Designing a nanobody against a Proteus mirabilis hemagglutinin domain

This site on a filamentous hemagglutinin N-terminal domain-containing protein mixes exposed hydrophobic side chains on strands with polar and charged ones in loops. A binder has to cover the former while offering partners to any polar groups it takes away from water.

Target sequence: NETNHNQAEILIAPKNTKGISYNKYDAFQVNDAGVILNNKKVGAELIINEVVDGATSFLTGNIAVVGNAAHVVIANPNGIECHNCSFSNTLQETLVTGKPIIDNEELIGYRLEKAIAPTNKGYGDGKSIDHIGKIVFSNKNDRSSSHSFNKLNIISNNIKLENSFISSKG

Starting nanobody: EVQLVESGGGLVQTGDSLRLSCAASGSTASDGIMAWFRQAPGKQRELVARVTSDGTTNYADFAKVRFTISRDTAKQTVYLQMSSLRPEDTAVYYCAVLLVTSAYWGQGTQVTVSS

Folding the sequences together gives this model.
Amino acid sequence: NETNHNQAEILIAPKNTKGISYNKYDAFQVNDAGVILNNKKVGAELIINEVVDGATSFLTGNIAVVGNAAHVVIANPNGIECHNCSFSNTLQETLVTGKPIIDNEELIGYRLEKAIAPTNKGYGDGKSIDHIGKIVFSNKNDRSSSHSFNKLNIISNNIKLENSFISSKG
Amino acid sequence: EVQLVESGGGLVQTGDSLRLSCAASGSTASDGIMAWFRQAPGKQRELVARVTSDGTTNYADFAKVRFTISRDTAKQTVYLQMSSLRPEDTAVYYCAVLLVTSAYWGQGTQVTVSS
């Protein structure tokens, strides 16, 4: 009996004049059922997903763009862990432990950021803590799926492969 | 909205065991990842352990042997069983519920391990 978990669907922000949909979230988490970045109405060329709170992103399923294919950025100073993650309908993919830098409505680069402490009333001022998260790739040996990317950019001071293999078709 | 209340922290000695609990309220907590993070003074908040809604667990390297995470879905509660505690485990331990784009944090519970 197969348990069918529904994909979560993310409604992305309207694109700016340069085709960028810039999205800020408190977390970015993808389970085995995957997520959809719904680009059908927005038609963005670049979808930026920036995590602005303190949790590491755990990506364990497929991240699919529905509608026009796009470059997908996942930016999380607190780290990104890809555990058998994959992307569908993406022009390229960027995983970065830092902040995207936008100038004149264009993405011009990334600043590697210190990890962000979560804000709450009983904890400090919420400013960044002095370290940089890591990007980790891992697989379970018995899974048939592998990490799947079109054109992967990895931008971090700390990159780790655990029992895993990265391949690209592009 | 998800609200989280941690309990079970305290002052213990090296080698002791301690069980932390975190009770979540709100209808969406059972759909998310429940996790424990910790933060020592002057250091970064770091993942200790997490457990998905279907029960899959993952641990930081320092926790793999000495700590066990579990969840009781009926009570919307996550536990962290800590054993063989060391002074370097001294920290505020935070419970979190992580949804697709949202994060909820507790206020933290202090664990202090004396030598």
């Amino acid at each position: 009996n197969e348990t069918n978990h529904n994909q979560a669907e993310i409604l992305i922000a309207p694109k700016n004049t340069k085709g960028i949909s810039y999205n800020k979230y408190d977390a970015f988490q993808v389970n085995d059922a995957g997520v959809i970045l719904n680009n059908k109405k927005v038609g963005a060329e670049l979808i930026i997903n920036e995590v602005v709170d303190g949790a590491t992103s755990f990506l364990t399923g497929n991240i699919a763009v529905v509608g026009n294919a796009a470059h997908v950025v996942i930016a999380n100073p607190n780290g990104i862990e890809c555990h058998n993650c994959s992307f569908s309908n993406t022009l390229q993919e960027t995983l970065v432990t830092g902040k995207p830098i936008i100038d004149n409505e264009e993405l011009i680069g990334y600043r590697l950021e210190k990890a962000i402490a979560p804000t709450n009333k009983g904890y400090g001022d919420g400013k960044s803590i002095d370290h940089i998260g890591k990007i980790v790739f891992s697989n379970k040996n018995d899974r048939s799926s592998s990490h799947s990317f079109n054109k992967l950019n990895i931008i971090s001071n700390n990159i780790k492969l655990e029992n895993s293999f990265i391949s690209s078709k592009g | 909205e998800v609200q989280l209340v941690e309990s079970g922290g305290g002052l213990v000695q090296t080698g002791d065991s301690l069980r932390l609990s975190c009770a979540a309220s709100g209808s969406t907590a059972s759909d998310g990842i429940m996790a424990w993070f910790r933060q020592a003074p002057g250091k970064q908040r770091e993942l200790v352990a997490r457990v998905t809604s279907d029960g899959t667990t993952n641990y930081a390297d320092f926790a793999k042997v000495r700590f066990t995470i579990s969840r009781d879905t009926a009570k919307q509660t996550v536990y962290l069983q800590m054993s063989s505690l060391r002074p370097e485990d001294t920290a505020v331990y935070y419970c979190a519920v992580l949804l697709v784009t949202s994060a909820y944090w507790g206020q933290g519970t202090q664990v202090t391990v004396s030598s």

Numbering is sequential along each chain, with no antibody scheme, and residues are the nanobody's unless marked as the target's. All structures and binding outcomes are computational estimates, never measured. Each candidate is made from, and compared with, the best design so far: the parent sequence.

1. Is predicted binding lower or higher after Ile33Phe in CDR1? Lower. Like isoleucine, the ring rests on target Phe58, and it also reaches target Asn31. Elsewhere, Trp105 gains target Asn120 while Ala103 loses target Asp26. These exchanges do not clearly explain the decline, and Ile33 stays.

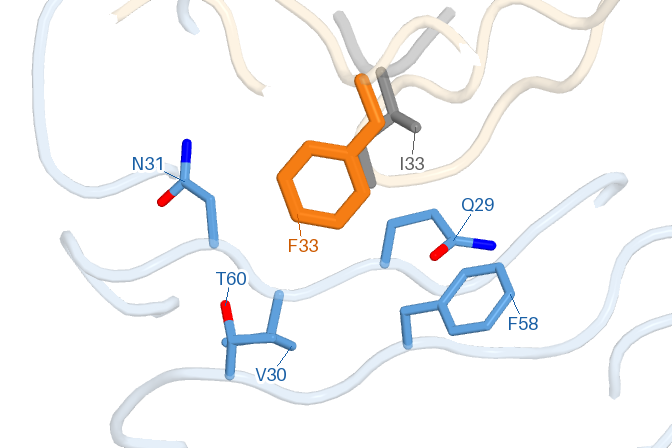
Ile33Phe near target Asn31 and Phe58, with the old side chain gray, the new one orange and target residues blue. Dashes in these pictures mark polar contacts in a single prediction; the description keeps to bonds found in a majority of the models.

2. In which direction do Asp54Thr in CDR2 and Ala103Leu in CDR3 push predicted binding? Downward. Thr54 replaces a like-charge encounter with target Asp32 by a hydrogen bond, but Leu103 leaves target Asp26 for target Asp53 and Ala55. The nanobody shifts, and Leu98 and Trp105 both lose target Ala55. Leucine's bulk may be responsible, though neither edit is isolated. Both are dropped.

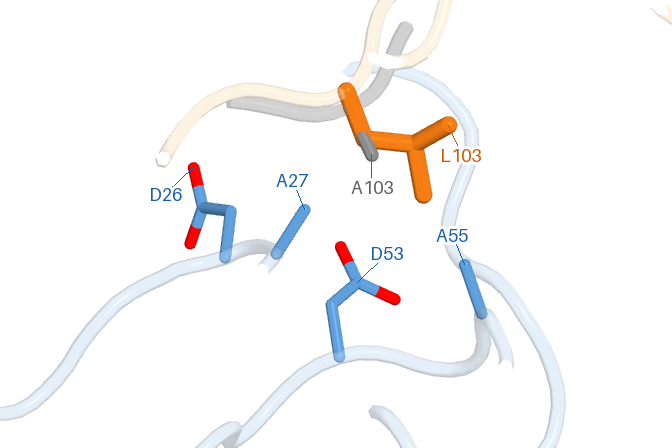
Ala103Leu among target Asp26, Ala27, Asp53 and Ala55.

3. Are Gly55Leu in CDR2 and Val100Thr in CDR3 harmful or helpful? Neither, the prediction suggests. Position 55 has no consistent contact either way. Thr100 loses valine's contact with target Ile10 but retains target Ala8 and the backbone hydrogen bond with target Gln29, which may matter more. The parent sequence stands.

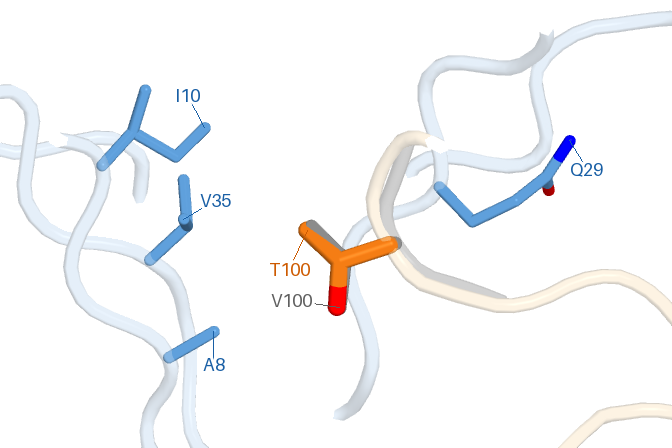
Val100Thr beside target Ala8, Ile10 and Gln29.

4. Does Leu98Pro in CDR3 leave predicted binding lower or higher? Much lower. Leucine nestles against target Gln29, Ala55 and Phe58, whereas the candidate cannot be placed reliably. Proline probably lacks the reach to cover this patch and may distort the loop. Leu98 remains.

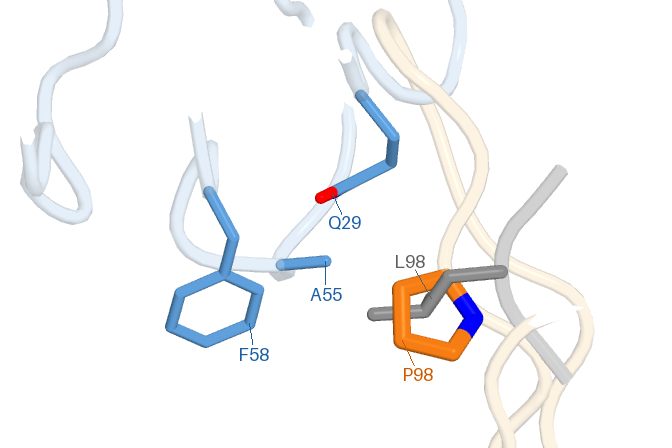
Leu98Pro, overlaid on the parent's pose, near target Gln29, Ala55 and Phe58.

5. Which way does Asp54Gln push predicted binding? Upward. Aspartate puts a negative charge beside target Asp32; neutral glutamine lies against it, presumably without that repulsion. The nanobody resettles, with Thr52 hydrogen-bonding to target Asp32 and the Asp31 backbone to target Asn31, although Leu98, Ala103 and Trp105 each lose a contact. This becomes the parent sequence.

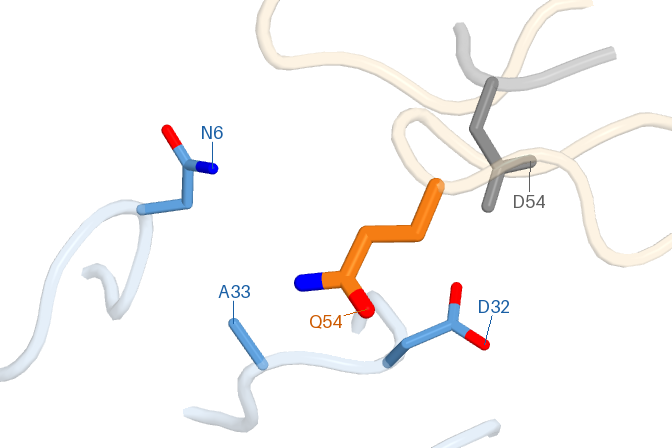
Asp54Gln beside target Asp32 and Ala33.

6. Do Gly32Ser in CDR1 and Tyr104Val in CDR3 harm or help? They are predicted to harm considerably. Gly32 only grazes target Asn31, and Tyr104 target Asn120; neither replacement holds a contact. The pose moves, breaking the new hydrogen bonds from Asp31 and Thr52 and a salt bridge between Arg50 and target Glu81. The original residues may support loop shape, and both stay.

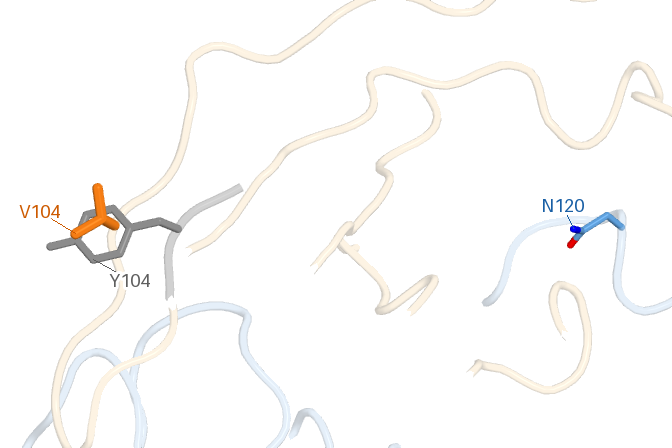
Tyr104Val near target Asn120.

7. Is predicted binding lower or higher with Ser53Thr in CDR2 and Tyr104Leu? Far lower. Thr53 preserves serine's hydrogen bonds to target Asn31 and adds packing, while Leu104, like tyrosine, just brushes target Asn120. The contacts leave the drop unexplained, though both candidates lacking Tyr104 fare badly. Neither edit is kept.

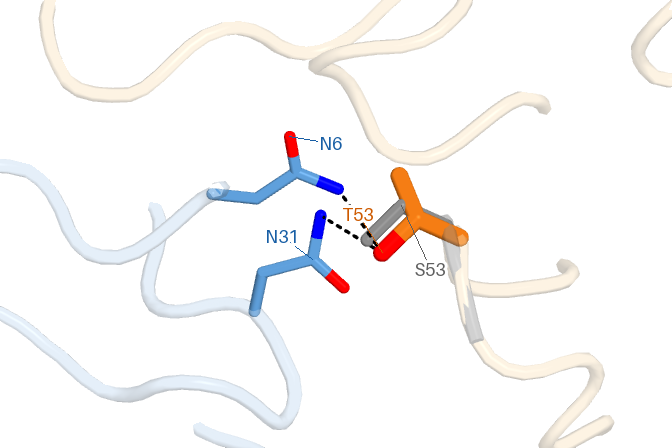
Ser53Thr near target Asn6 and Asn31.

8. In which direction do Thr52Lys in CDR2, with Leu98Thr and Ser102Met in CDR3, move predicted binding? Sharply downward, with no dependable pose. In the parent sequence, Thr52 fits against target Asp32 and Thr60, Leu98 covers target Gln29 and Phe58, and Ser102 skims target Asp26 and Ala27. Lysine may be too long, or threonine too small and polar; the blame cannot be divided. All are discarded.

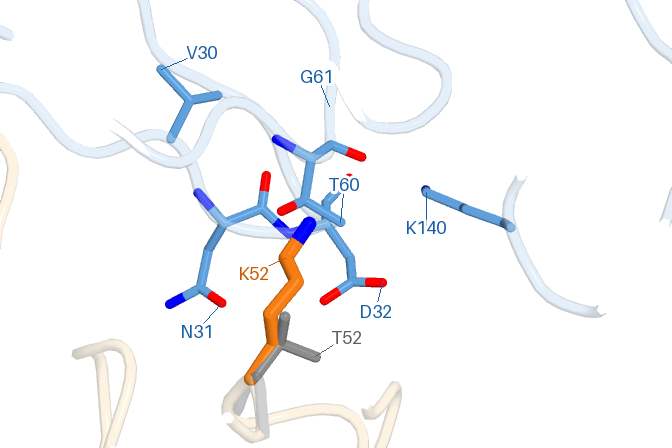
Thr52Lys, overlaid on the parent's pose, near target Asp32, Thr60 and Lys140.

9. Are Gly32Thr, Val100Gly and Ser102Gly harmful or helpful? Very harmful, by prediction, and no convincing complex emerges. Gly100 has no side chain to replace valine's against target Ala8 and Ile10. Two new glycines could also loosen CDR3, and Thr32 could strain CDR1. The parent sequence is unchanged.

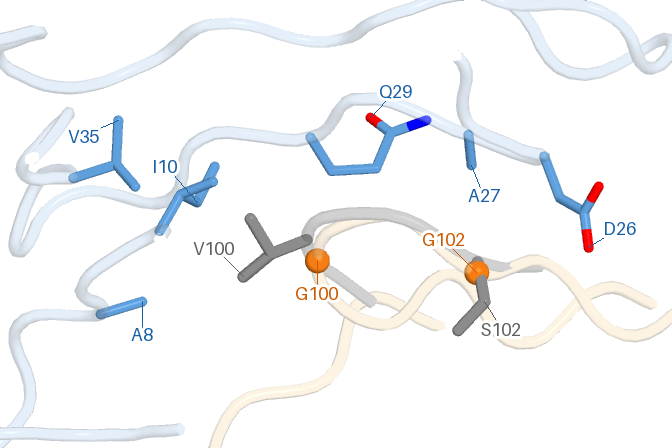
Val100Gly and Ser102Gly near target Ala8, Ile10, Asp26 and Gln29.

10. Is predicted binding lower or higher after Ser53Ala and Val100Pro? Higher. Ala53 gives up the side-chain hydrogen bond to target Asn31 but keeps the backbone one. Pro100 loses target Ile10 while holding target Ala8 and its backbone bond with target Gln29, perhaps stiffening the loop in a suitable shape. Gln54 gains contacts with target Asn31 and Asp32, while Ala103 loses a bond to target Asn120. The edits share the credit and are carried forward.

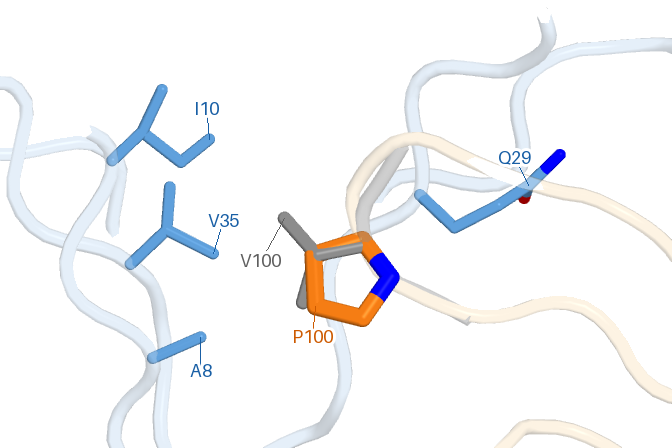
Val100Pro beside target Ala8, Ile10 and Gln29.

11. Where do Gln54Ser, Leu98Phe and Leu99Gly push predicted binding? Steeply downward. Ser54 hydrogen-bonds to target Asp32 but lacks glutamine's contact with target Asn31. Phe98 adds target Ala55 to leucine's partners, and Gly99 replaces a residue with only glancing contacts. Asp61 loses its salt bridge with target Lys160. A crowded or more flexible CDR3 is plausible, but no cause is isolated, and none of the edits stays.

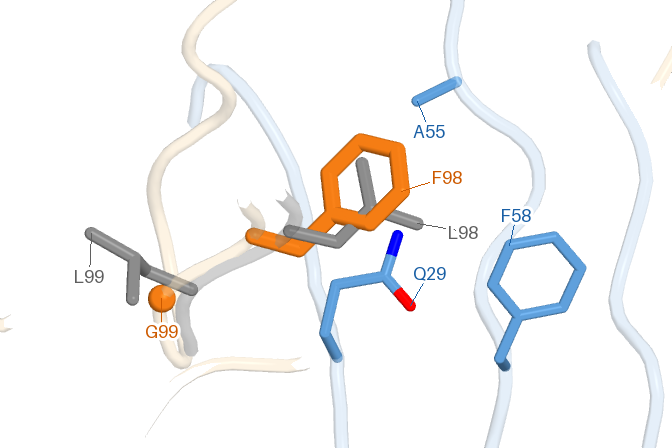
Leu98Phe and Leu99Gly near target Gln29, Ala55 and Phe58.

12. Is Asp31Glu in CDR1 harmful or helpful? Neither, as modelled. Both residues bond to target Asn31 through the backbone, so side-chain length probably matters little. Trp105 picks up target Gly122 without evident benefit, and the parent sequence stands.

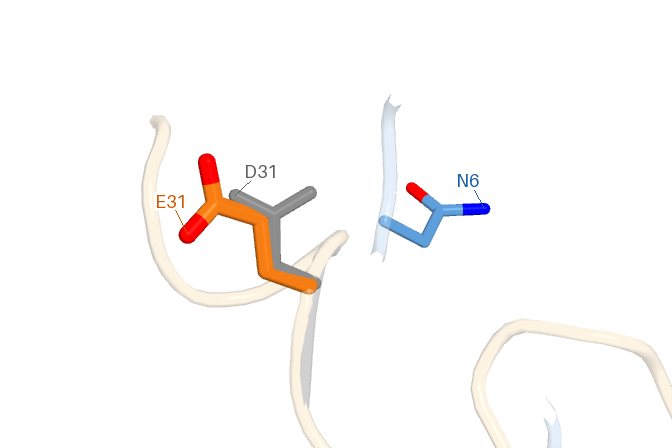
Asp31Glu near target Asn6.

13. Do Ala53Thr, Leu99Tyr and Pro100Tyr leave predicted binding lower or higher? Much lower. Tyr100 adds packing on target Val35 and a backbone bond with target Phe28, but Tyr99 finds no lasting partner. The nanobody shifts, positions 31 and 53 lose their bonds to target Asn31, and Thr52 loses its bond to target Asp32. Accommodating the larger residues may pull these loops away. The candidate is set aside.

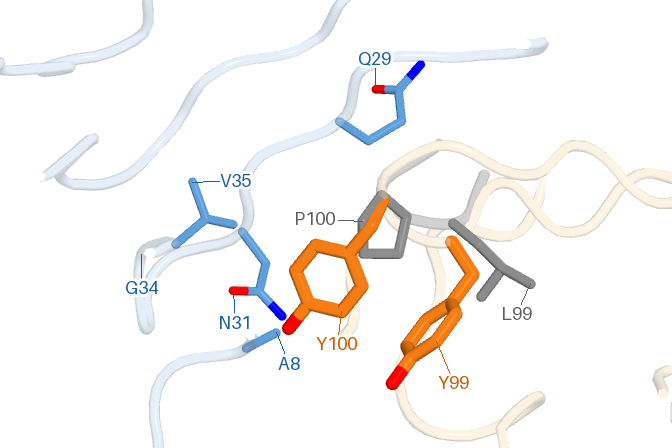
Pro100Tyr and Leu99Tyr near target Ala8, Gln29 and Val35.

14. In which direction do Asp31Glu, Arg50Phe in CDR2 and Ser102Arg push predicted binding? Upward. Phe50 surrenders arginine's salt bridge with target Glu81 but extends its packing from target Phe58 to target Thr60 and His83, a surface suited to a ring. Arg102 turns serine's faint contact into a salt bridge with target Asp26. Glu31 keeps its backbone bond and makes no difference alone, so the gain probably comes from one or both of the others. All three enter the parent sequence.

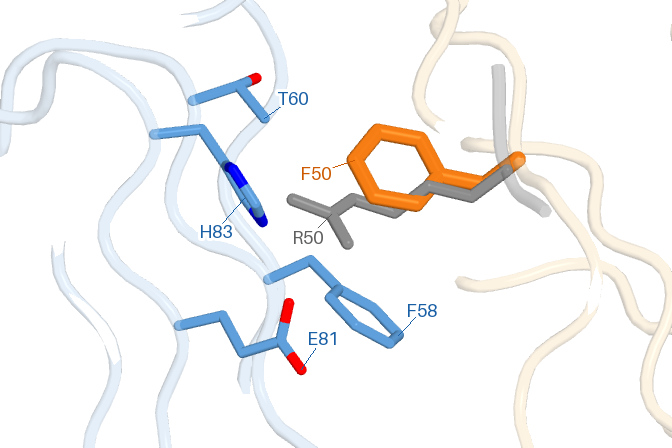
Arg50Phe among target Phe58, Thr60, Glu81 and His83.

15. Are Glu31Tyr, Thr56Gln in CDR2 and Arg102Leu harmful or helpful? Harmful, according to the prediction. Tyr31 keeps the backbone bond, and Gln56 retains threonine's hydrogen bond to target Asp32 while adding one to target Lys140. Leu102 still touches target Asp26 but cannot pair with its charge, a likely cost, and Gln54 slips off target Asn31. None is adopted.

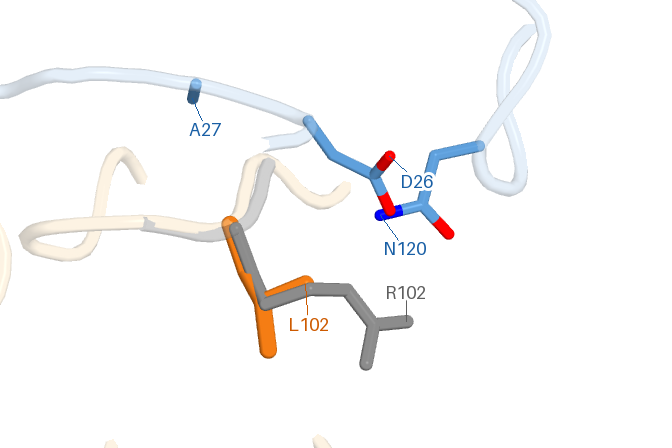
Arg102Leu near target Asp26, Ala27 and Asn120.

The best design is candidate 14, carrying Asp31Glu, Arg50Phe, Ser53Ala, Asp54Gln, Val100Pro and Ser102Arg. Its interface is modelled confidently, and its predicted binding is far better than the starting nanobody's.

Final sequence: EVQLVESGGGLVQTGDSLRLSCAASGSTASEGIMAWFRQAPGKQRELVAFVTAQGTTNYADFAKVRFTISRDTAKQTVYLQMSSLRPEDTAVYYCAVLLPTRAYWGQGTQVTVSS

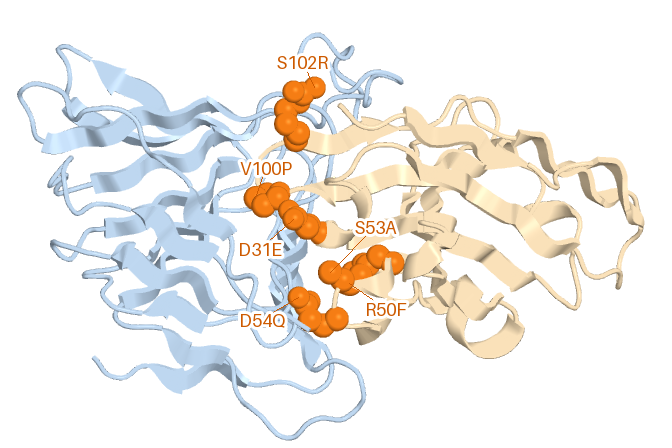
The final complex, with the target pale blue, the nanobody pale orange and side chains that differ from the start as orange spheres.

The predictions favor hydrophobic cover for target Phe58, supplied by Leu98, Phe50 and framework residues Phe37 and Leu47. They favor Pro100 and Thr101 pairing with the backbone of target Asp26, Ala27 and Gln29, and a positive side chain at 102 facing target Asp26. Around target Asn31 and Asp32, they favor backbone bonds from positions 31 and 53 and neutral polar side chains: Thr52, Gln54 and Thr56.

On their own, proline at 98, phenylalanine at 33 and a negative charge at 54 are disfavored. Replacing Gly32 or Tyr104, adding glycines to CDR3, or putting large rings at 98 to 100 also looks risky, though that evidence comes only from combined edits.